Mutating a nanobody against a Gimesia DUF3806 domain-containing protein

The target is a DUF3806 domain-containing protein from Gimesia: MSERQQFQDWLDYLPDFLQEFQSFMDESDQEYDYSPESLDALEEWILSHYQDTDDLLKKSESQILNLLACYIGETIIKIKGGQWELDEEPDSVYYGLPVIVLPPYGDTVCPITLATASADRRTGDFLSSLACSEE

The starting nanobody, numbered sequentially along its chain: QVQLQESGGGLVQPGGSLRLSCAASGFTFSDNNMYWVRQAPEKGLEWVSTISFYRGLTYYKDSVKGRFTVSRDNAKNTLYLQMNSLKPEDAAQYYCATLVRRGLRFYIYRGQGTQVTVSS

All structures and binding effects here are predicted by computation, not measured at the bench.

The first round makes p.Asn32His in the nanobody's CDR1 and p.Tyr54Phe in CDR2. Asn32 grazes target Gln63, while Tyr54 rests on target Phe24 and hydrogen-bonds to Glu27. Predicted binding is essentially unchanged, so the starting design remains the reference, the best so far and the basis for further mutations. His32 packs against Gln63, and Phe54 keeps Phe24 without the Glu27 bond, suggesting that the hydroxyl is dispensable.

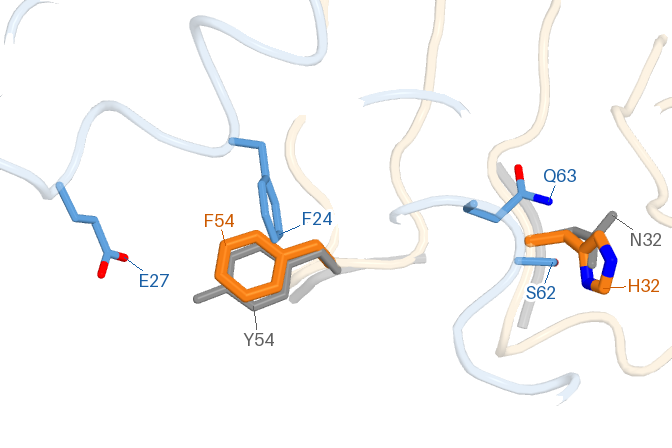
Mutations p.Tyr54Phe and p.Asn32His, with old side chains gray, new ones orange, and target Phe24, Glu27 and Gln63 blue. The close-ups each come from a single predicted structure, whose polar contacts are dashed; some don't hold up in repeat predictions, and the text doesn't count them.

Round two changes CDR3 with p.Phe106Leu and p.Ile108Phe. Phe106 sits among target Ser62, Leu65, Asn66 and Ile112, and Ile108 lies against target Asp9 and Tyr13. The result is a large predicted loss. The nanobody cannot be placed reliably, so there are no new contacts to read, but hydrophobicity alone seems insufficient at these positions.

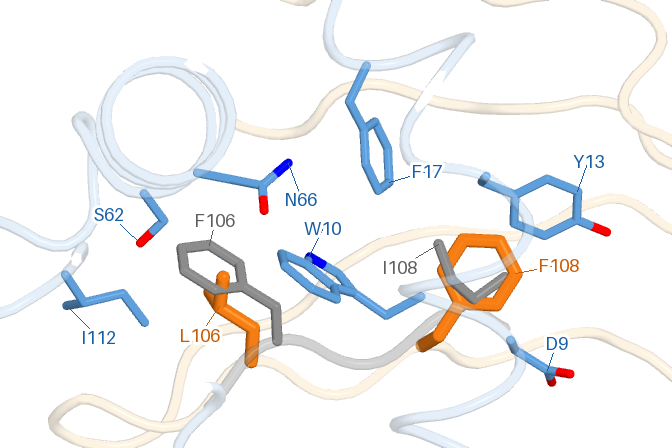
Mutations p.Ile108Phe and p.Phe106Leu, with target Asp9, Tyr13, Asn66 and Ile112.

Round three tries p.Phe106Thr and p.Ile108Leu, again replacing the ring beside target Leu65 and the branched chain on target Tyr13. This variant is predicted to bind far more weakly. No dependable pose emerges. Leucine is a conservative replacement, which casts suspicion on the small, polar threonine, though the two are not separated.

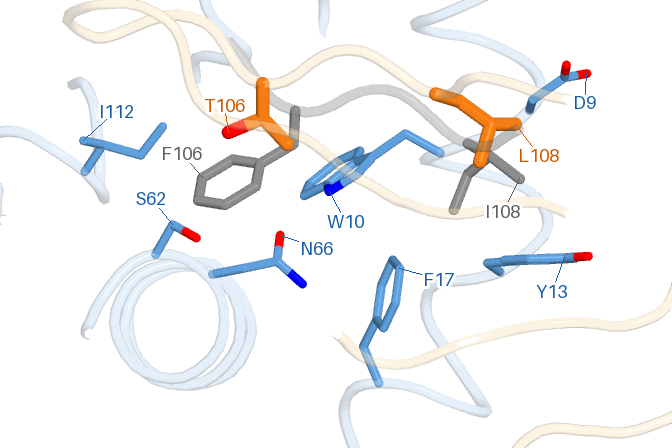
Mutations p.Ile108Leu and p.Phe106Thr, with target Asp9, Tyr13, Asn66 and Ile112.

In round four, p.Phe53Ser accompanies p.Phe106Val. Phe53 in CDR2 covers target Gln63 and Ile64, on the same helix that Phe106 meets at Leu65 and Asn66. The pair is predicted to be severely damaging. The binding mode becomes uncertain, plausibly because two large rings are withdrawn from that helix at once.

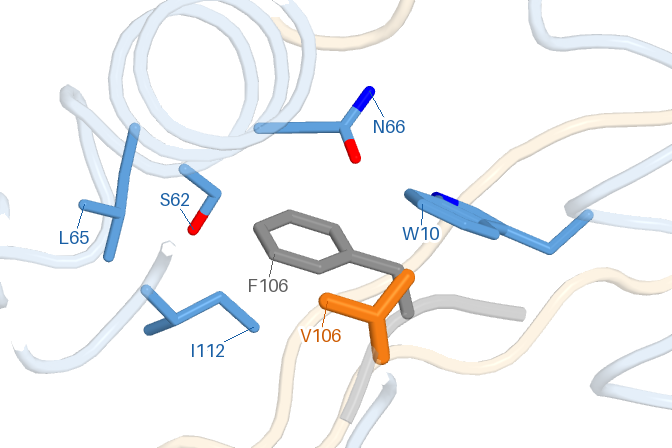
Mutation p.Phe106Val, with target Ser62, Leu65, Asn66 and Ile112.

Round five introduces p.Leu99Asn and p.Arg105Asn in CDR3. Leu99 touches target Phe17 and Asn66 and bonds through its backbone to Gln63; Arg105 forms a salt bridge with target Glu3 and lies on Gly96. The mutations are predicted to be tolerated, without displacing the reference. Asn99 retains Phe17 and the backbone bond. Asn105 hydrogen-bonds to the Gly96 backbone and meets target Leu97, perhaps offsetting the lost salt bridge.

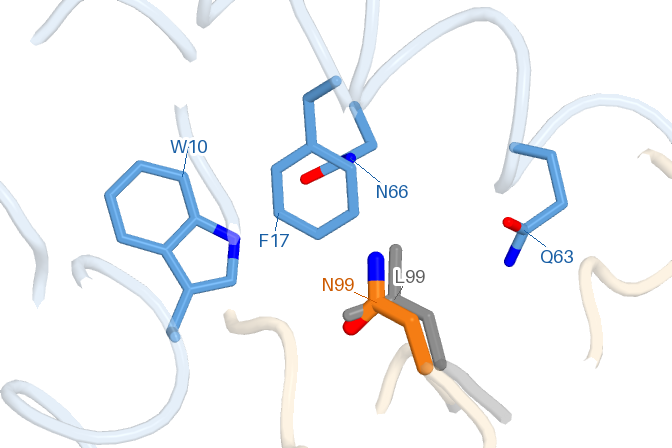
Mutation p.Leu99Asn, with target Phe17, Gln63 and Asn66.

Round six combines p.Asn32Val with p.Thr50Ser in CDR2. The original residues only brush target Gln63 and Glu20, respectively. This is a poorer predicted binder. Ser50 gains a hydrogen bond to Glu20, but Val32 finds no lasting partner, and binder Asn33 loses its backbone bond to Gln63. That bond also disappears in round five without a net penalty, so the contacts do not readily explain the loss.

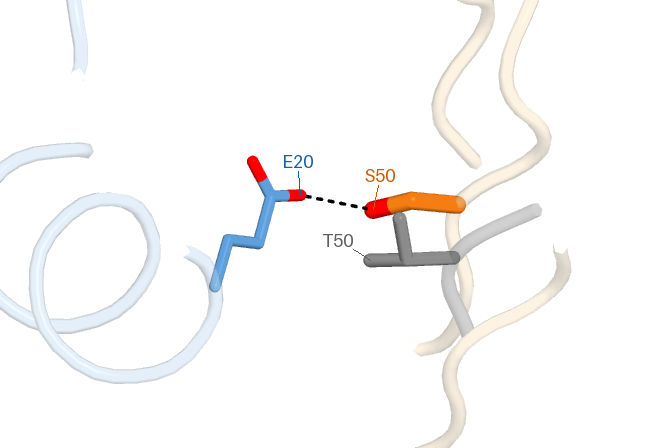
Mutation p.Thr50Ser, with target Glu20.

Round seven pairs p.Asn32His, at the edge of target Gln63, with p.Arg101Leu in CDR3. Arg101 lies along target Leu57 and Ser62, hydrogen-bonding to the serine and to the leucine's backbone. The variant is predicted to bind more weakly. His32 again packs against Gln63, while Leu101 keeps only the Ser62 packing. Since His32 is tolerated in round one, losing arginine's reach and hydrogen-bond donors is the likelier cause.

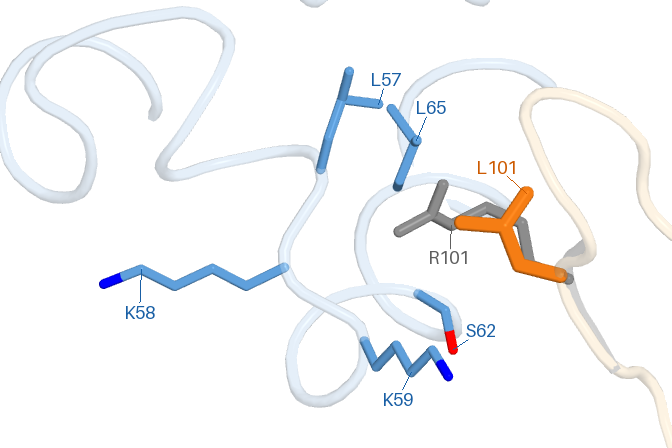
Mutation p.Arg101Leu, with target Leu57, Lys58 and Ser62.

Round eight makes p.Leu99Ala and p.Arg105Asn, replacing the leucine on target Phe17 and Asn66 and the arginine paired with target Glu3. A large predicted loss follows. Both new residues have the same partners as their counterparts in round five, and the two variants differ only at position 99, which implicates alanine. Leucine and asparagine are similar in size, so a lone methyl probably leaves the site underfilled.

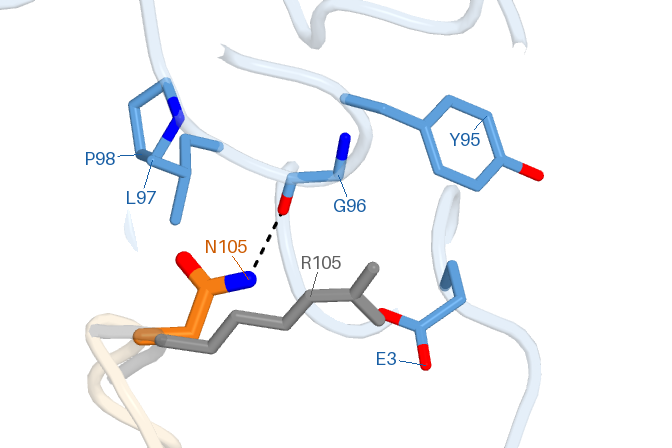
Mutation p.Arg105Asn, with target Glu3, Gly96 and Leu97.

Round nine brings together p.Leu99Asn and p.Arg101Tyr, where leucine meets target Phe17 and Asn66 and arginine holds target Leu57 and Ser62. By the model, this design is far less likely to bind. It has no trustworthy pose. With Asn99 tolerated in round five, a rigid ring replacing the flexible arginine is the more plausible culprit.

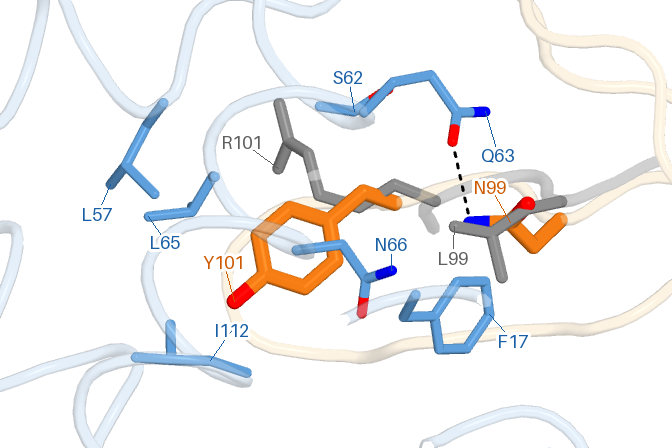
Mutations p.Arg101Tyr and p.Leu99Asn, with target Phe17, Leu57, Ser62 and Asn66.

Round ten makes p.Thr50Arg in CDR2 and p.Leu104Tyr in CDR3. Thr50 scarcely reaches target Glu20, and Leu104 rests against target Leu57 and Leu97. The variant is predicted to bind more tightly and becomes the reference, carrying both mutations forward. Arg50 lies against target Asp16 and Glu20, forming a salt bridge with Asp16, while Tyr104 adds target Ile112 and Thr113. Binder Tyr35 switches its hydrogen bond from Glu20 to Asp16, and binder Ser52 picks up Glu20. A long cation should suit this acidic helix face, though either mutation could contribute.

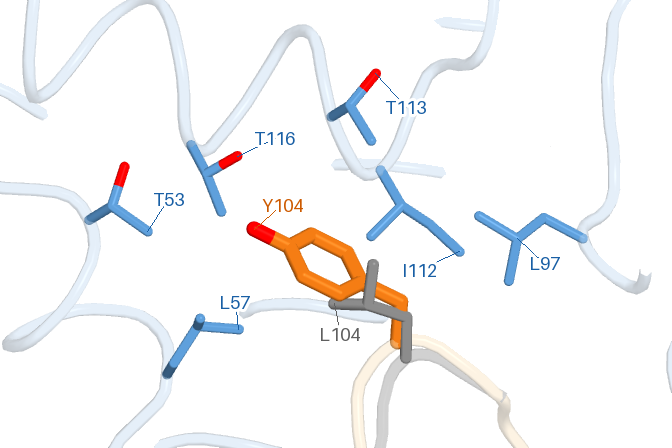
Mutation p.Leu104Tyr, with target Leu57, Leu97, Ile112 and Thr113.

Round eleven combines p.Asn33Ser in CDR1 with the reversion p.Tyr104Leu. Asn33 hydrogen-bonds to target Glu20 and, through its backbone, Gln63; Tyr104 spans target Leu57, Leu97, Ile112 and Thr113. A predicted gain makes this the reference. Ser33 keeps both bonds, and Leu104 gives up Ile112 and Thr113. Binder Arg50 now also bonds to target Gln19, and binder Phe53 reaches target Glu20 and Leu67. The shorter serine may let its neighbours settle closer, and the tyrosine's extra contacts appear unnecessary.

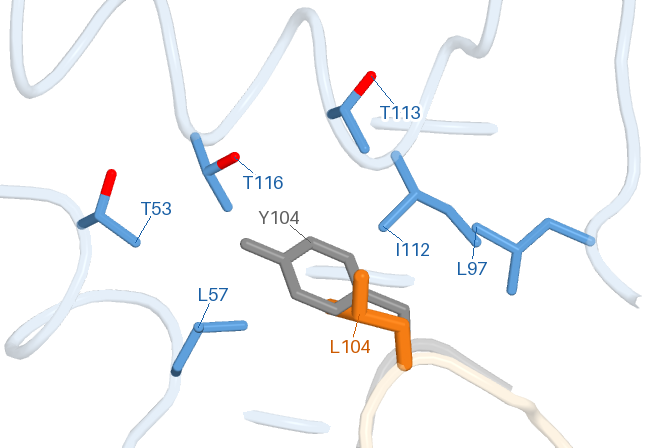
Mutation p.Tyr104Leu, with target Leu57, Leu97, Ile112 and Thr113.

Round twelve alters CDR2 with p.Phe53Tyr and p.Tyr59His. Phe53 now nestles among target Glu20, Phe24, Gln63, Ile64 and Leu67, and Tyr59 leans on target Gln19. Predicted binding stays about level, and the reference stands. Tyr53 retains only Gln63, but His59 keeps Gln19 and adds a hydrogen bond to target Asp16, while the binder's own Leu57 meets target Ser23. These gains may balance the lost packing.

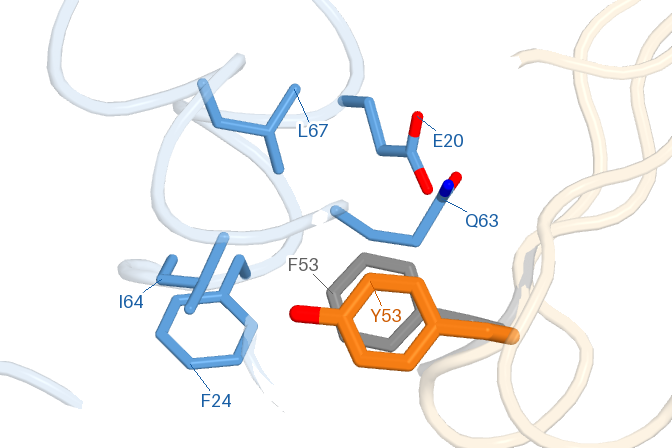
Mutation p.Phe53Tyr, with target Glu20, Phe24, Gln63, Ile64 and Leu67.

Round thirteen tests p.Arg50Tyr and p.Phe106Arg. In the reference, Arg50 forms salt bridges with target Asp16 and Glu20, and Phe106 still sits by target Leu65 and Ile112. The combination is predicted to be highly damaging. No reliable complex is obtained; removing a cation from an acidic patch and pushing one into a partly hydrophobic site could both be costly.

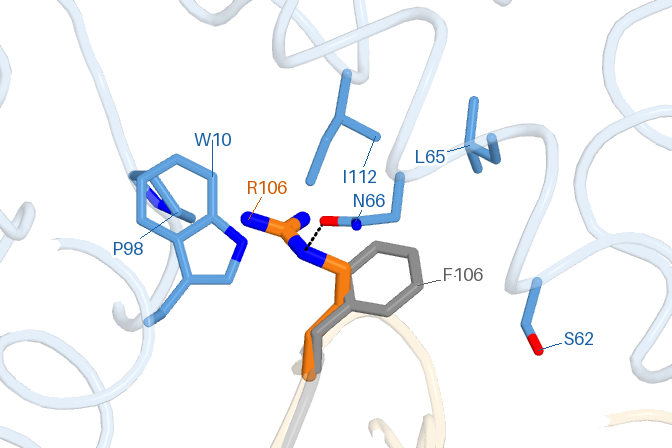
Mutation p.Phe106Arg, with target Ser62, Leu65, Asn66 and Ile112.

Round fourteen makes p.Tyr35Asn in CDR1 together with p.Arg101Lys. Tyr35 packs against target Tyr13, and Arg101 now bonds to target Ser62 and the backbones of Leu57 and Lys58. This is a much poorer predicted binder. Asn35 hardly reaches Tyr13, and Lys101 touches target Ser62 and Leu65 without those hydrogen bonds. Charge alone may not replace arginine, although the missing aromatic contact could also account for the loss.

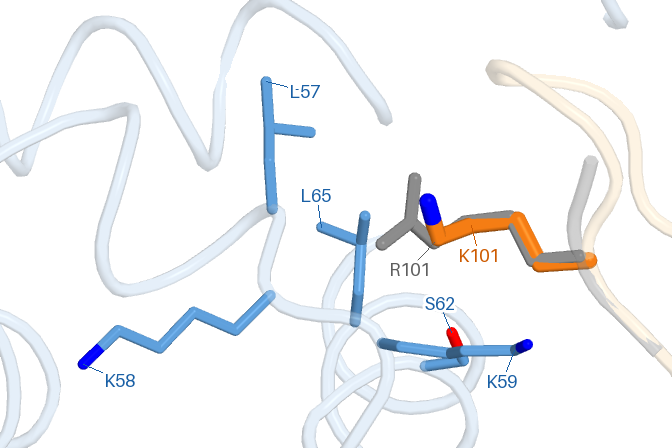
Mutation p.Arg101Lys, with target Leu57, Lys58, Ser62 and Leu65.

In round fifteen, p.Arg50Asn and p.Arg101Ser replace the arginine on target Asp16, Gln19 and Glu20 and the one on target Leu57, Lys58 and Ser62. Binding is predicted to be far weaker. Asn50 makes no persistent contact, and Ser101 only skims Ser62. Both are polar but are probably too short to span the gaps.

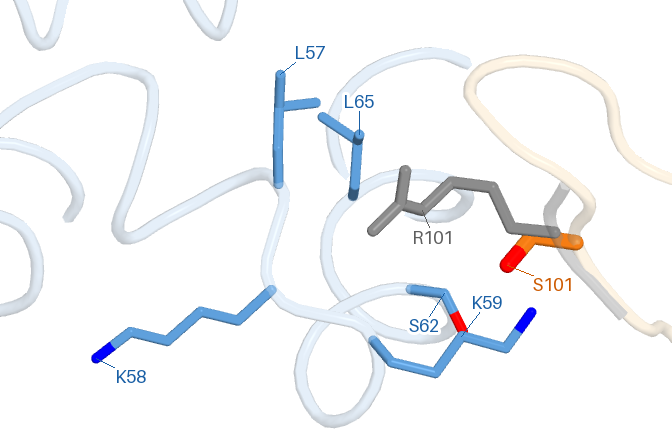
Mutation p.Arg101Ser, with target Leu57, Lys58 and Ser62.

Round sixteen applies p.Arg50Ser and p.Phe53Asp to the arginine bridging target Asp16 and Glu20 and the ring amid target Phe24, Ile64 and Leu67. The predicted loss is large. The nanobody shifts on the target: Ser50 hydrogen-bonds to Glu20, Asp53 merely grazes target Ser60, and binder Ser33 loses its original bonds. Removing a positive charge and adding a negative one near an acidic helix is probably unfavorable, as is abandoning the hydrophobic patch.

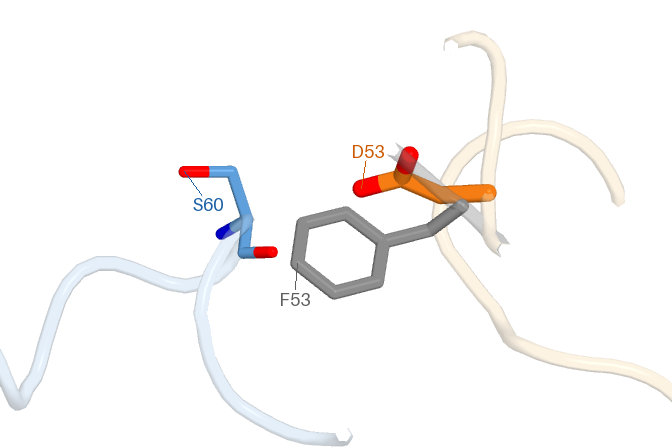
Mutation p.Phe53Asp, with target Ser60 and the old binder laid onto the new pose.

The best design overall comes from round eleven. It differs from the start by p.Asn33Ser and p.Thr50Arg and is a far better predicted binder, with a confidently modelled interface.

Its sequence is: QVQLQESGGGLVQPGGSLRLSCAASGFTFSDNSMYWVRQAPEKGLEWVSRISFYRGLTYYKDSVKGRFTVSRDNAKNTLYLQMNSLKPEDAAQYYCATLVRRGLRFYIYRGQGTQVTVSS

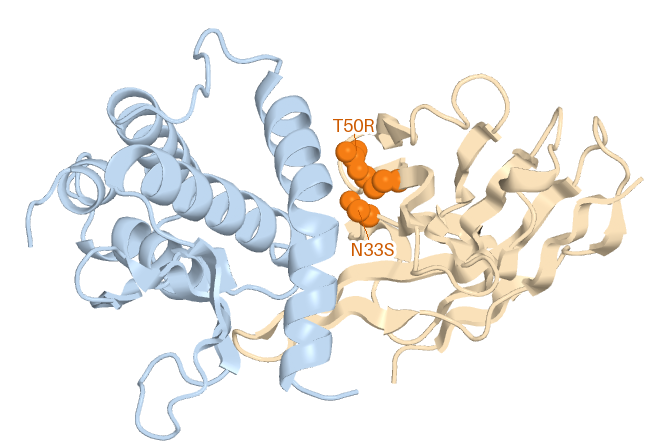
The whole final complex, with the target pale blue, the binder pale orange and side chains that differ from the start as orange spheres.

The predictions favor a binder that meets the target's acidic helix with positive charge and hydrogen-bond donors, though paired mutations make most single-residue assignments inferences. Binder Arg50 bridges target Asp16 and Glu20, the small Ser33 and Ser52 bond to that same glutamate, and binder Arg55 pairs with target Glu27. Aromatic rings flank this network, with binder Tyr35 on target Tyr13 and binder Phe53 among target Phe24, Ile64 and Leu67.

In CDR3, the predictions favor phenylalanine at 106, against target Leu65 and Ile112, and arginine at 101, reaching the target backbone at Leu57 and Lys58. Every variant that replaces either is a poorer predicted binder. Binder position 99 appears to need the bulk of leucine or asparagine, while leucine suffices at 104, and positions 54, 59 and 105 show some latitude. The changes to avoid, by the model, are alanine at 99, loss of the rings at 35, 53 or 106, and replacement of the arginines at 50 and 101.